User: The target is protein adenylyltransferase: MRDKYGVSQDNYCYPNSDVLKNKLNILDDATLEDAELAFTAVRYTEYSSAISSINSFNLAHLKTLHQQLFQDVFEWAGKIRTVDISKGLTRFCTCQRIEQEATKQFSRLPLLIKINSTEELITVIADIFCELNIIHPFREGNGRTQRFFFEELFFFLGLNVEWPDITKDKWVEANIQGYNGDLKPFVQILTDATS
The starting binder is a nanobody, numbered sequentially along its chain: EVQLVESGGGLVQPGGSLRLSCAASGFSFGFYFMSWVRQAPGKGLEWVSYISLDEETTNYADSVKGRFTISRDNSKNTLYLQMNSLRAEDTASYYCARERSFQYSFSVWGQGTLVTVSS

Predicted structure:
Amino acid sequence: MRDKYGVSQDNYCYPNSDVLKNKLNILDDATLEDAELAFTAVRYTEYSSAISSINSFNLAHLKTLHQQLFQDVFEWAGKIRTVDISKGLTRFCTCQRIEQEATKQFSRLPLLIKINSTEELITVIADIFCELNIIHPFREGNGRTQRFFFEELFFFLGLNVEWPDITKDKWVEANIQGYNGDLKPFVQILTDATS
Amino acid sequence: EVQLVESGGGLVQPGGSLRLSCAASGFSFGFYFMSWVRQAPGKGLEWVSYISLDEETTNYADSVKGRFTISRDNSKNTLYLQMNSLRAEDTASYYCARERSFQYSFSVWGQGTLVTVSS
Repeated sequence: MRDKYGVSQDNYCYPNSDVLKNKLNILDDATLEDAELAFTAVRYTEYSSAISSINSFNLAHLKTLHQQLFQDVFEWAGKIRTVDISKGLTRFCTCQRIEQEATKQFSRLPLLIKINSTEELITVIADIFCELNIIHPFREGNGRTQRFFFEELFFFLGLNVEWPDITKDKWVEANIQGYNGDLKPFVQILTDATS
Repeated sequence: EVQLVESGGGLVQPGGSLRLSCAASGFSFGFYFMSWVRQAPGKGLEWVSYISLDEETTNYADSVKGRFTISRDNSKNTLYLQMNSLRAEDTASYYCARERSFQYSFSVWGQGTLVTVSS
């Protein structure tokens, strides 16, 4: 079952429905979720990184990756959301602040090339990852896009990433704990995922 | 053991000055935006200021602009708040924290230092 967001004003869904408006004219959420997985998997394999500078890892690039993954599914692929969203007790960044807060976090990335210790590098990246997760820039597809972005970033820095086969609940819990100041669970996940 | 320890609070006359310090340990201080937050007696938390990694970007709440200056020394893992032209309404416990964009679930912040401006 896909995640559902609480929203304040939402023209992203079909009238009287929780189903997101989509290019495929799918009106059933389970069917949309299956199509989403299929189309995003293809676009993931077609992506070829052209990044040659650490400074290119920014909000514009995150939007490019979202568009790459979701271009067949959503008209708004690659666009920052225009509604505020929440999930359970977690309120994500207000849409008016997304650009400002994301820019702050992305400004930390160029300094990563000065870190000599892999342990320290992973710890700083883990913190940035958890911060970006709370920003949550898109109406949907935040998890996949963010993992894609950091996979590319790790590769640029000389590391490979294999994301673990862990439950969504464990993934979500580790990110929430990291944002709240206990990075250890998420640092361990990233440590195990990188080589 | 991530720790932030504030110091430099005390009793001061209106119009006076204080300099707060925050000693950081257990994390890579120079890779984090840092902030000051305060809580007046019986009131909610009020964000005061933040500073970027390299001090090039600073931002202040309107209530303190022109009177307070945030700074840092990354070689000493220390955050500072210079407070000038103090007013009675500046009376609060002052906390340093790693900057958070949205939610104030402050599990990474210090114990606070009390500033009392008597008038």

Reply: All structures and mutation effects here are inferred from computer predictions, not measured.

User: Does S105N cost us anything in binding to the target?

Reply: No cost; predicted binding holds. In the binder's CDR3 loop, S105 grazes target N180, while asparagine grazes target Y179. Binder R100 gains a hydrogen bond to the backbone of target G178, and binder S101 loses its contact with target E101. With no net gain, the starting design remains the template, the best design so far.

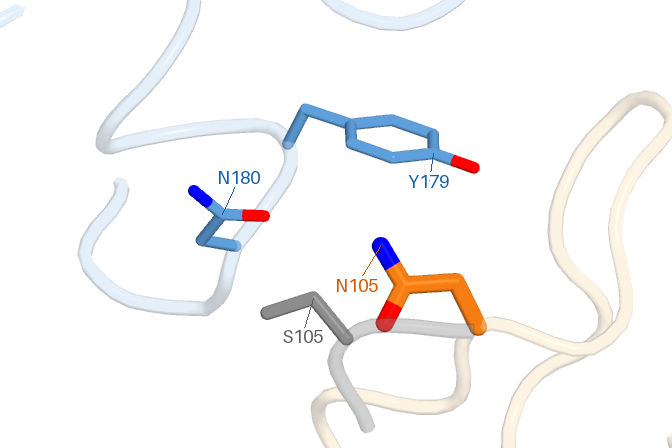
S105N beside target Y179 and N180, with the old side chain gray, the new one orange and target residues blue. Only one of the repeated predictions is pictured each time, with dashes for its possible hydrogen bonds; a bond that most other predictions lack is treated as absent in the text.

User: Does R100N reduce the binder's affinity?

Reply: Yes, it sharply reduces predicted affinity. R100 in CDR3 forms salt bridges with target D127 and E131, and both lies against target Y179 and hydrogen-bonds to its backbone. With asparagine, no reliable bound arrangement emerges. A short, neutral side chain presumably cannot replace a long, positive one at this acidic patch. R100 stays.

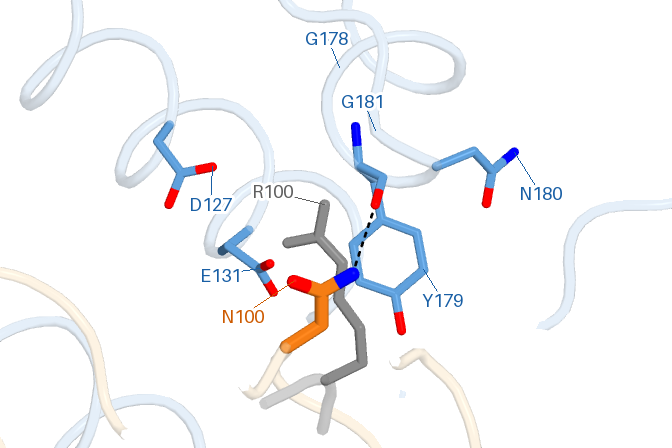
R100N with target D127, E131 and Y179.

User: Is S28G bad news for binding?

Reply: No, the prediction is neutral. S28 in CDR1 rests against target E120 and hydrogen-bonds to it, whereas glycine hardly reaches it. That suggests the hydrogen bond is worth little. The template is unchanged.

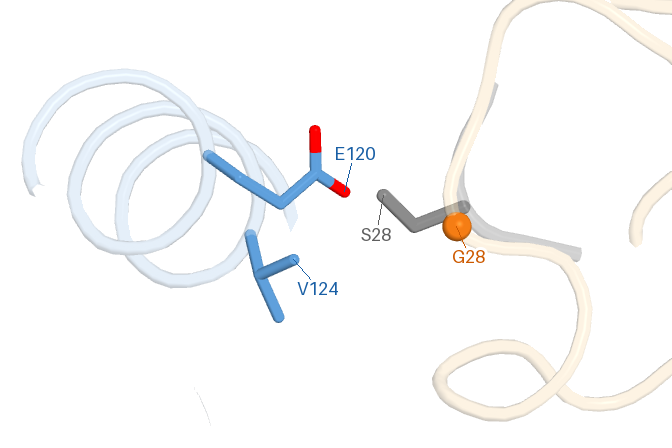
S28G near target E120 and V124.

User: Is the S107R version a better binder than the template?

Reply: No, they are predicted to be on par. Binder S107 in CDR3 sits against target N180. Arginine only skims target N180 and G181, and binder S101 loses contact with target E101. The added charge finds no salt-bridge partner, and the mutation is set aside.

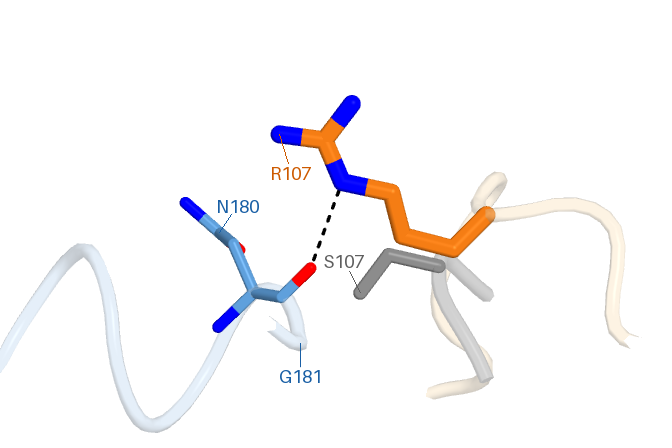
S107R beside target N180 and G181.

User: Would one expect the F33S variant to bind less well than the template?

Reply: Yes, much weaker binding is expected. F33 in CDR1 lies against target K104 and R108, whose long side chains offer greasy stems beneath their charged tips. Serine is probably too small and polar to cover them, and the binder can no longer be placed with confidence. F33 stays.

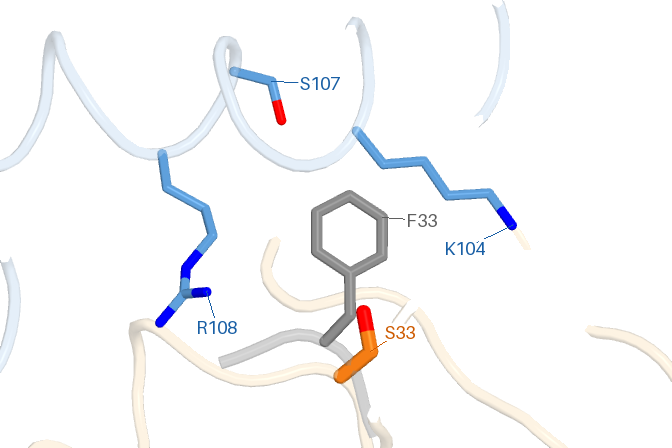
F33S with target K104, S107 and R108.

User: Is R100M an upgrade?

Reply: No, it is a large predicted downgrade. Where arginine bridges target D127 and E131, methionine yields no dependable complex. It is long and flexible but uncharged, so reach alone appears insufficient without arginine's charge and hydrogen bonding. The template keeps R100.

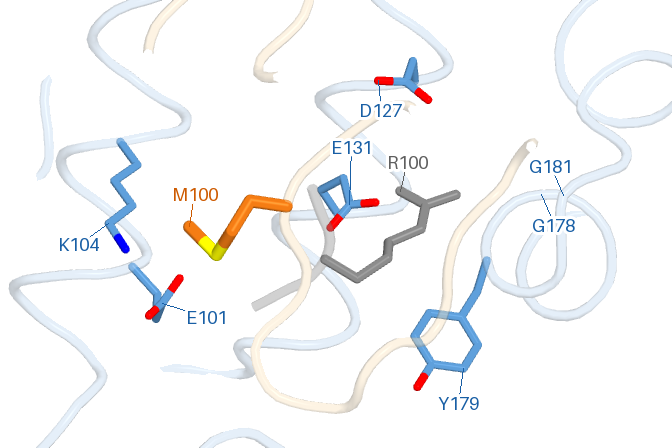
R100M with target D127, E131 and Y179.

User: Does S28L cost us any binding?

Reply: No, it gains predicted binding. Leucine gives up serine's hydrogen bond to target E120 but still leans on that residue, and now reaches target I115. It plausibly extends the hydrophobic contact that binder F31 already makes there. S28L joins the template.

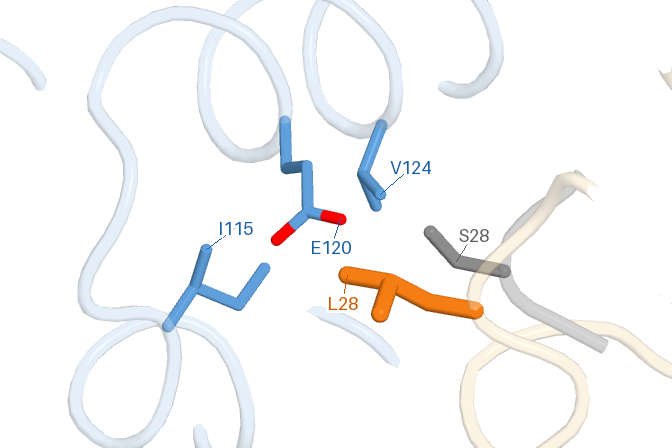
S28L with target I115, E120 and V124.

User: Do Y32Q and F102L together reduce affinity?

Reply: No, they leave predicted affinity about as it is. Y32 in CDR1 lies against target R108 and D127, while glutamine instead hydrogen-bonds to D127. F102 in CDR3 covers target R91, F92, C93 and T94; leucine touches C93, I134 and Y179, with a hydrogen bond from its backbone to Y179.

Binder S105 also gains a hydrogen bond to target Y179. However, binder L28 loses target I115, binder S101 loses target E101, and binder R100 loses its salt bridge to target D127. This trial alone cannot separate the two mutations, and the pair is not adopted.

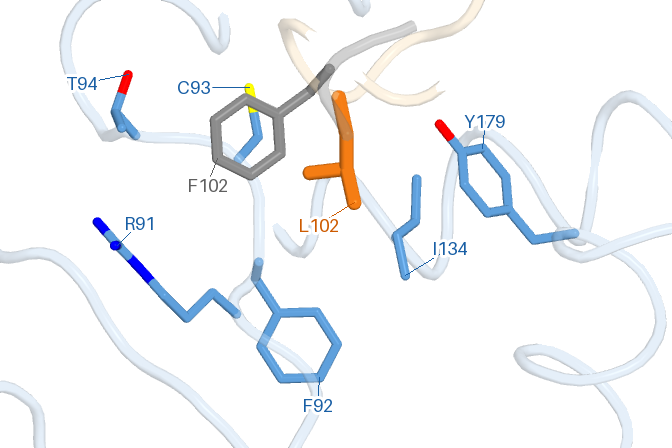
F102L with target R91, F92, C93, T94, I134 and Y179.

User: Is F31L bad news for binding?

Reply: No, it is neutral news in the prediction. Both residues at this CDR1 position nestle against target L111, I115 and V124 and hydrogen-bond through their backbone to target R108. Binder F102 picks up target I134, while binder L53 loses target L111. The patch seems to accept a hydrophobic side chain with or without a ring. The template keeps F31.

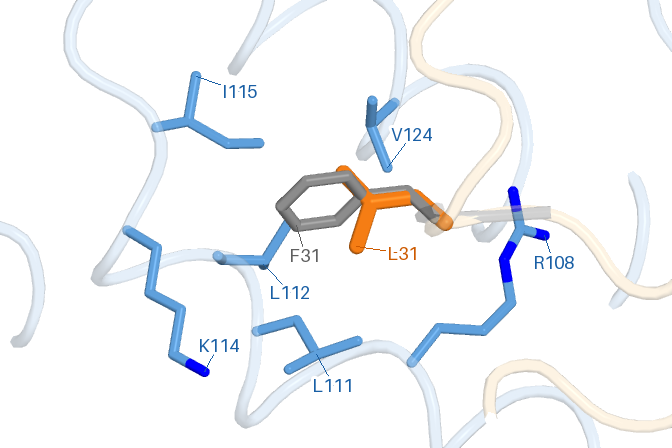
F31L among target R108, L111, I115 and V124.

User: Is the S107N version a better binder than the template?

Reply: No, it is predicted to be a far poorer binder. In this template, binder S107 only brushes target Y179, N180 and G181. Asparagine settles against G181, and binder F102 gains target I134. These contacts do not explain the drop, and size alone is an unlikely cause, since arginine is tolerated in the starting design. Serine stays.

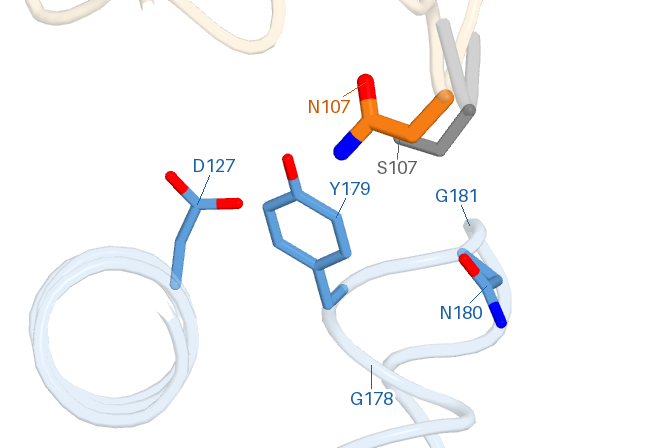
S107N near target Y179, N180 and G181.

User: Would one expect F33S to weaken binding on the template carrying L28?

Reply: Yes, far weaker binding is expected here too. The ring that rests on target K104 and R108 is removed, and again no trustworthy complex emerges. Binder L28 apparently cannot compensate, so F33 is retained.

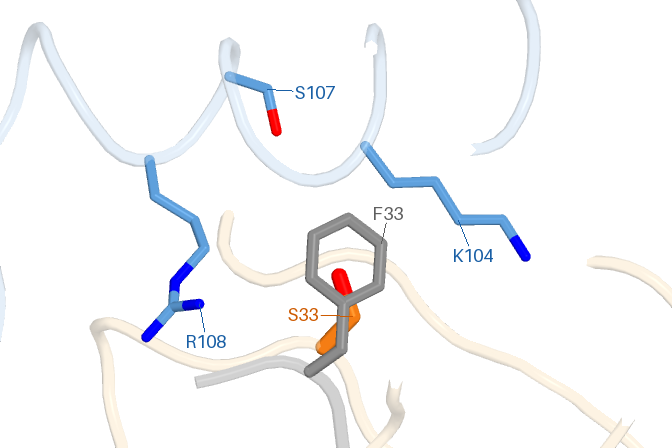
F33S beside target K104, S107 and R108.

User: Is Q103E an upgrade?

Reply: No, more of a predicted sidegrade. Q103 in CDR3 hydrogen-bonds to the backbone of target R91, and through its own backbone to target Y179. Glutamate replaces both bonds with a salt bridge to R91. The trade appears even, and the template is unchanged.

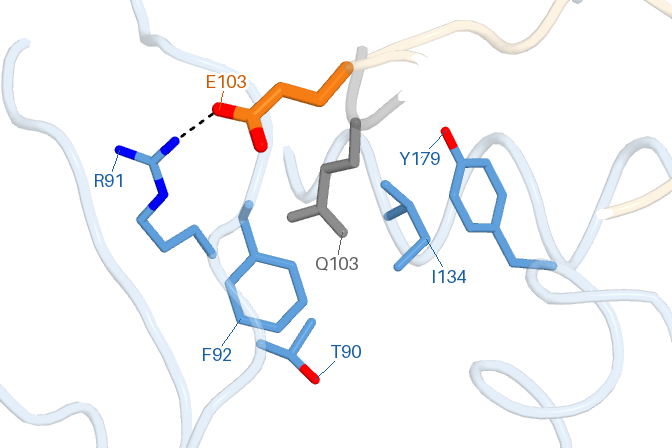
Q103E with target R91 and Y179.

User: Do Y32N and R100Y together cost us any binding?

Reply: Yes, a great deal of predicted binding is lost. Binder Y32 normally touches target R108 and D127, while binder R100 pairs with target D127 and E131. The double mutant has no convincing placement. Losing arginine is a likely cause, given its other replacements, but Y32N may contribute. Neither is kept.

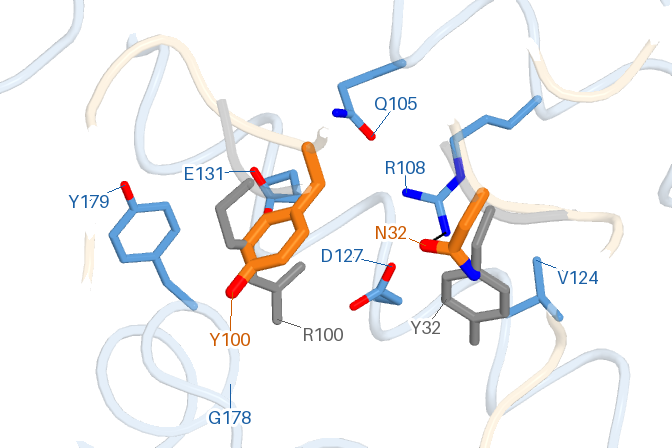
Y32N and R100Y with target R108, D127, E131 and Y179.

User: Does F102L on its own reduce affinity?

Reply: No, it raises predicted affinity. Leucine leaves phenylalanine's contacts with target R91, F92 and T94, keeps C93, and adds I134 and Y179, hydrogen-bonding to Y179 through its backbone. Binder S101 loses target E101, but its backbone gains a hydrogen bond to target R97.

The smaller, branched side chain may fit this hydrophobic spot better. The result also suggests that Y32Q cancels the benefit when the two are paired. F102L joins the template.

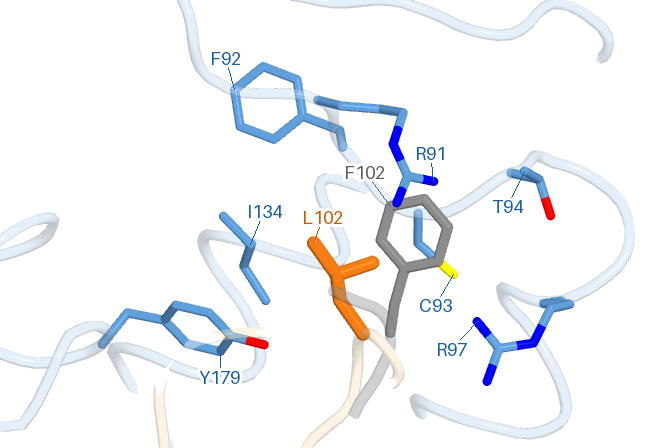
F102L with target R91, C93, R97, I134 and Y179.

User: Is L28F bad news for binding?

Reply: Yes, predicted binding suffers badly. Binder L28 touches target I115 and E120; phenylalanine keeps E120 but exchanges I115 for V124. Losing I115 hardly explains so large a fall, since serine and glycine lack that contact too. The rigid ring may fit poorly, though the contacts do not establish that. L28 stays.

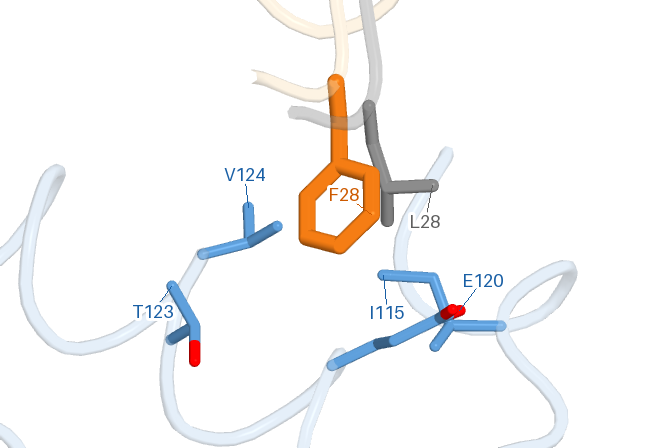
L28F with target I115, E120 and V124.

User: Is the S101L version a better binder than the template?

Reply: No, their predicted binding is on par. Binder S101 hydrogen-bonds through its backbone to target R97 and E131, bonds to E131 through its hydroxyl, and touches I135. Leucine instead contacts target C93, E101, I134 and I135 and makes a backbone hydrogen bond to Y179, while binder L102 loses target C93. Added packing seems to balance the lost polar bonds. Serine stays.

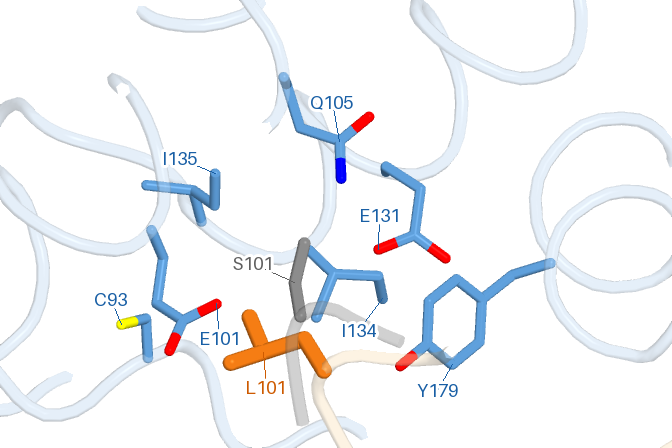
S101L among target C93, E101, E131, I134, I135 and Y179.

User: Would one expect the L53Y variant to bind less well?

Reply: Yes, weaker binding is expected. L53 in CDR2 rests on target R108 and L111. Tyrosine keeps both and adds target S107, hydrogen-bonding to its backbone, but binder F31 loses target V124. The larger ring may disturb neighboring packing despite making more contacts itself. L53 stays.

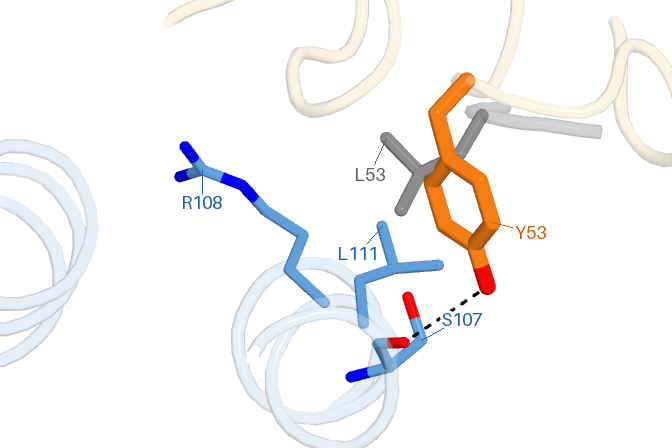
L53Y with target S107, R108 and L111.

User: Is Q103P together with F106Y an upgrade?

Reply: Yes, a predicted upgrade. In this template, binder Q103 only grazes target R97, whereas proline packs against it. Binder F106 brushes target N180, and tyrosine there has no consistent target contact. Proline restricts the backbone and might steady CDR3, but neither mutation is tried alone, so neither can take the credit. Both join the template.

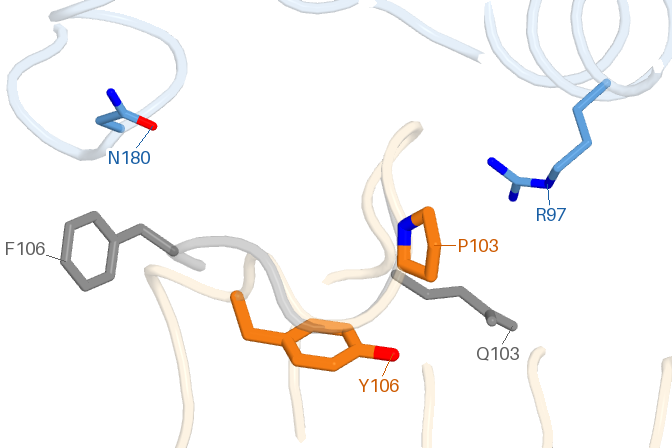
Q103P and F106Y with target R97 and N180.

User: Which design is best overall, and what does this target want from a binder?

Reply: The best design carries S28L, F102L, Q103P and F106Y: EVQLVESGGGLVQPGGSLRLSCAASGFLFGFYFMSWVRQAPGKGLEWVSYISLDEETTNYADSVKGRFTISRDNSKNTLYLQMNSLRAEDTASYYCARERSLPYSYSVWGQGTLVTVSS

It is predicted to bind far better than the starting design, with a confidently modelled interface.

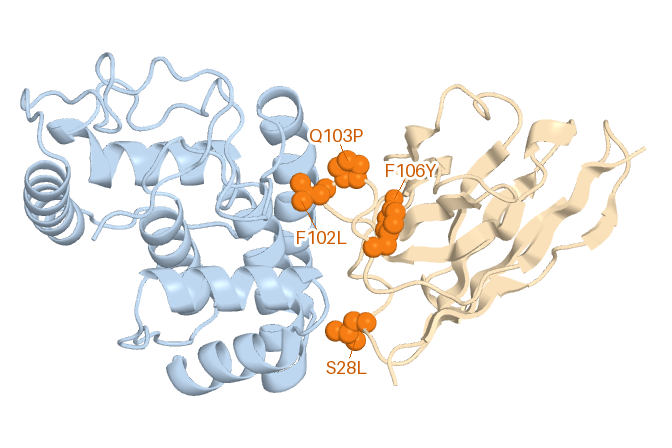
The final complex, with the target pale blue, the binder pale orange and side chains that differ from the start as orange spheres.

The predictions favor keeping two binder anchors: R100 at the acidic patch around target E131, and the F33 ring against target K104 and R108. Complementary charges accompany them in the final design, with binder R98 pairing with target D127 and binder E99 with target K104.

They also favor hydrophobic side chains of suitable size. Leucine suits binder position 28 beside target I115, position 53 against target R108 and L111, and position 102 against target C93, I134 and Y179. Binder position 31 accepts phenylalanine or leucine, Y32 appears worth keeping, and P103 and Y106 are favored as a pair. Binder positions 101 and 105 tolerate the replacements tried.

The predictions argue against uncharged replacements for binder R100, serine at 33, phenylalanine at 28, tyrosine at 53 and asparagine at 107.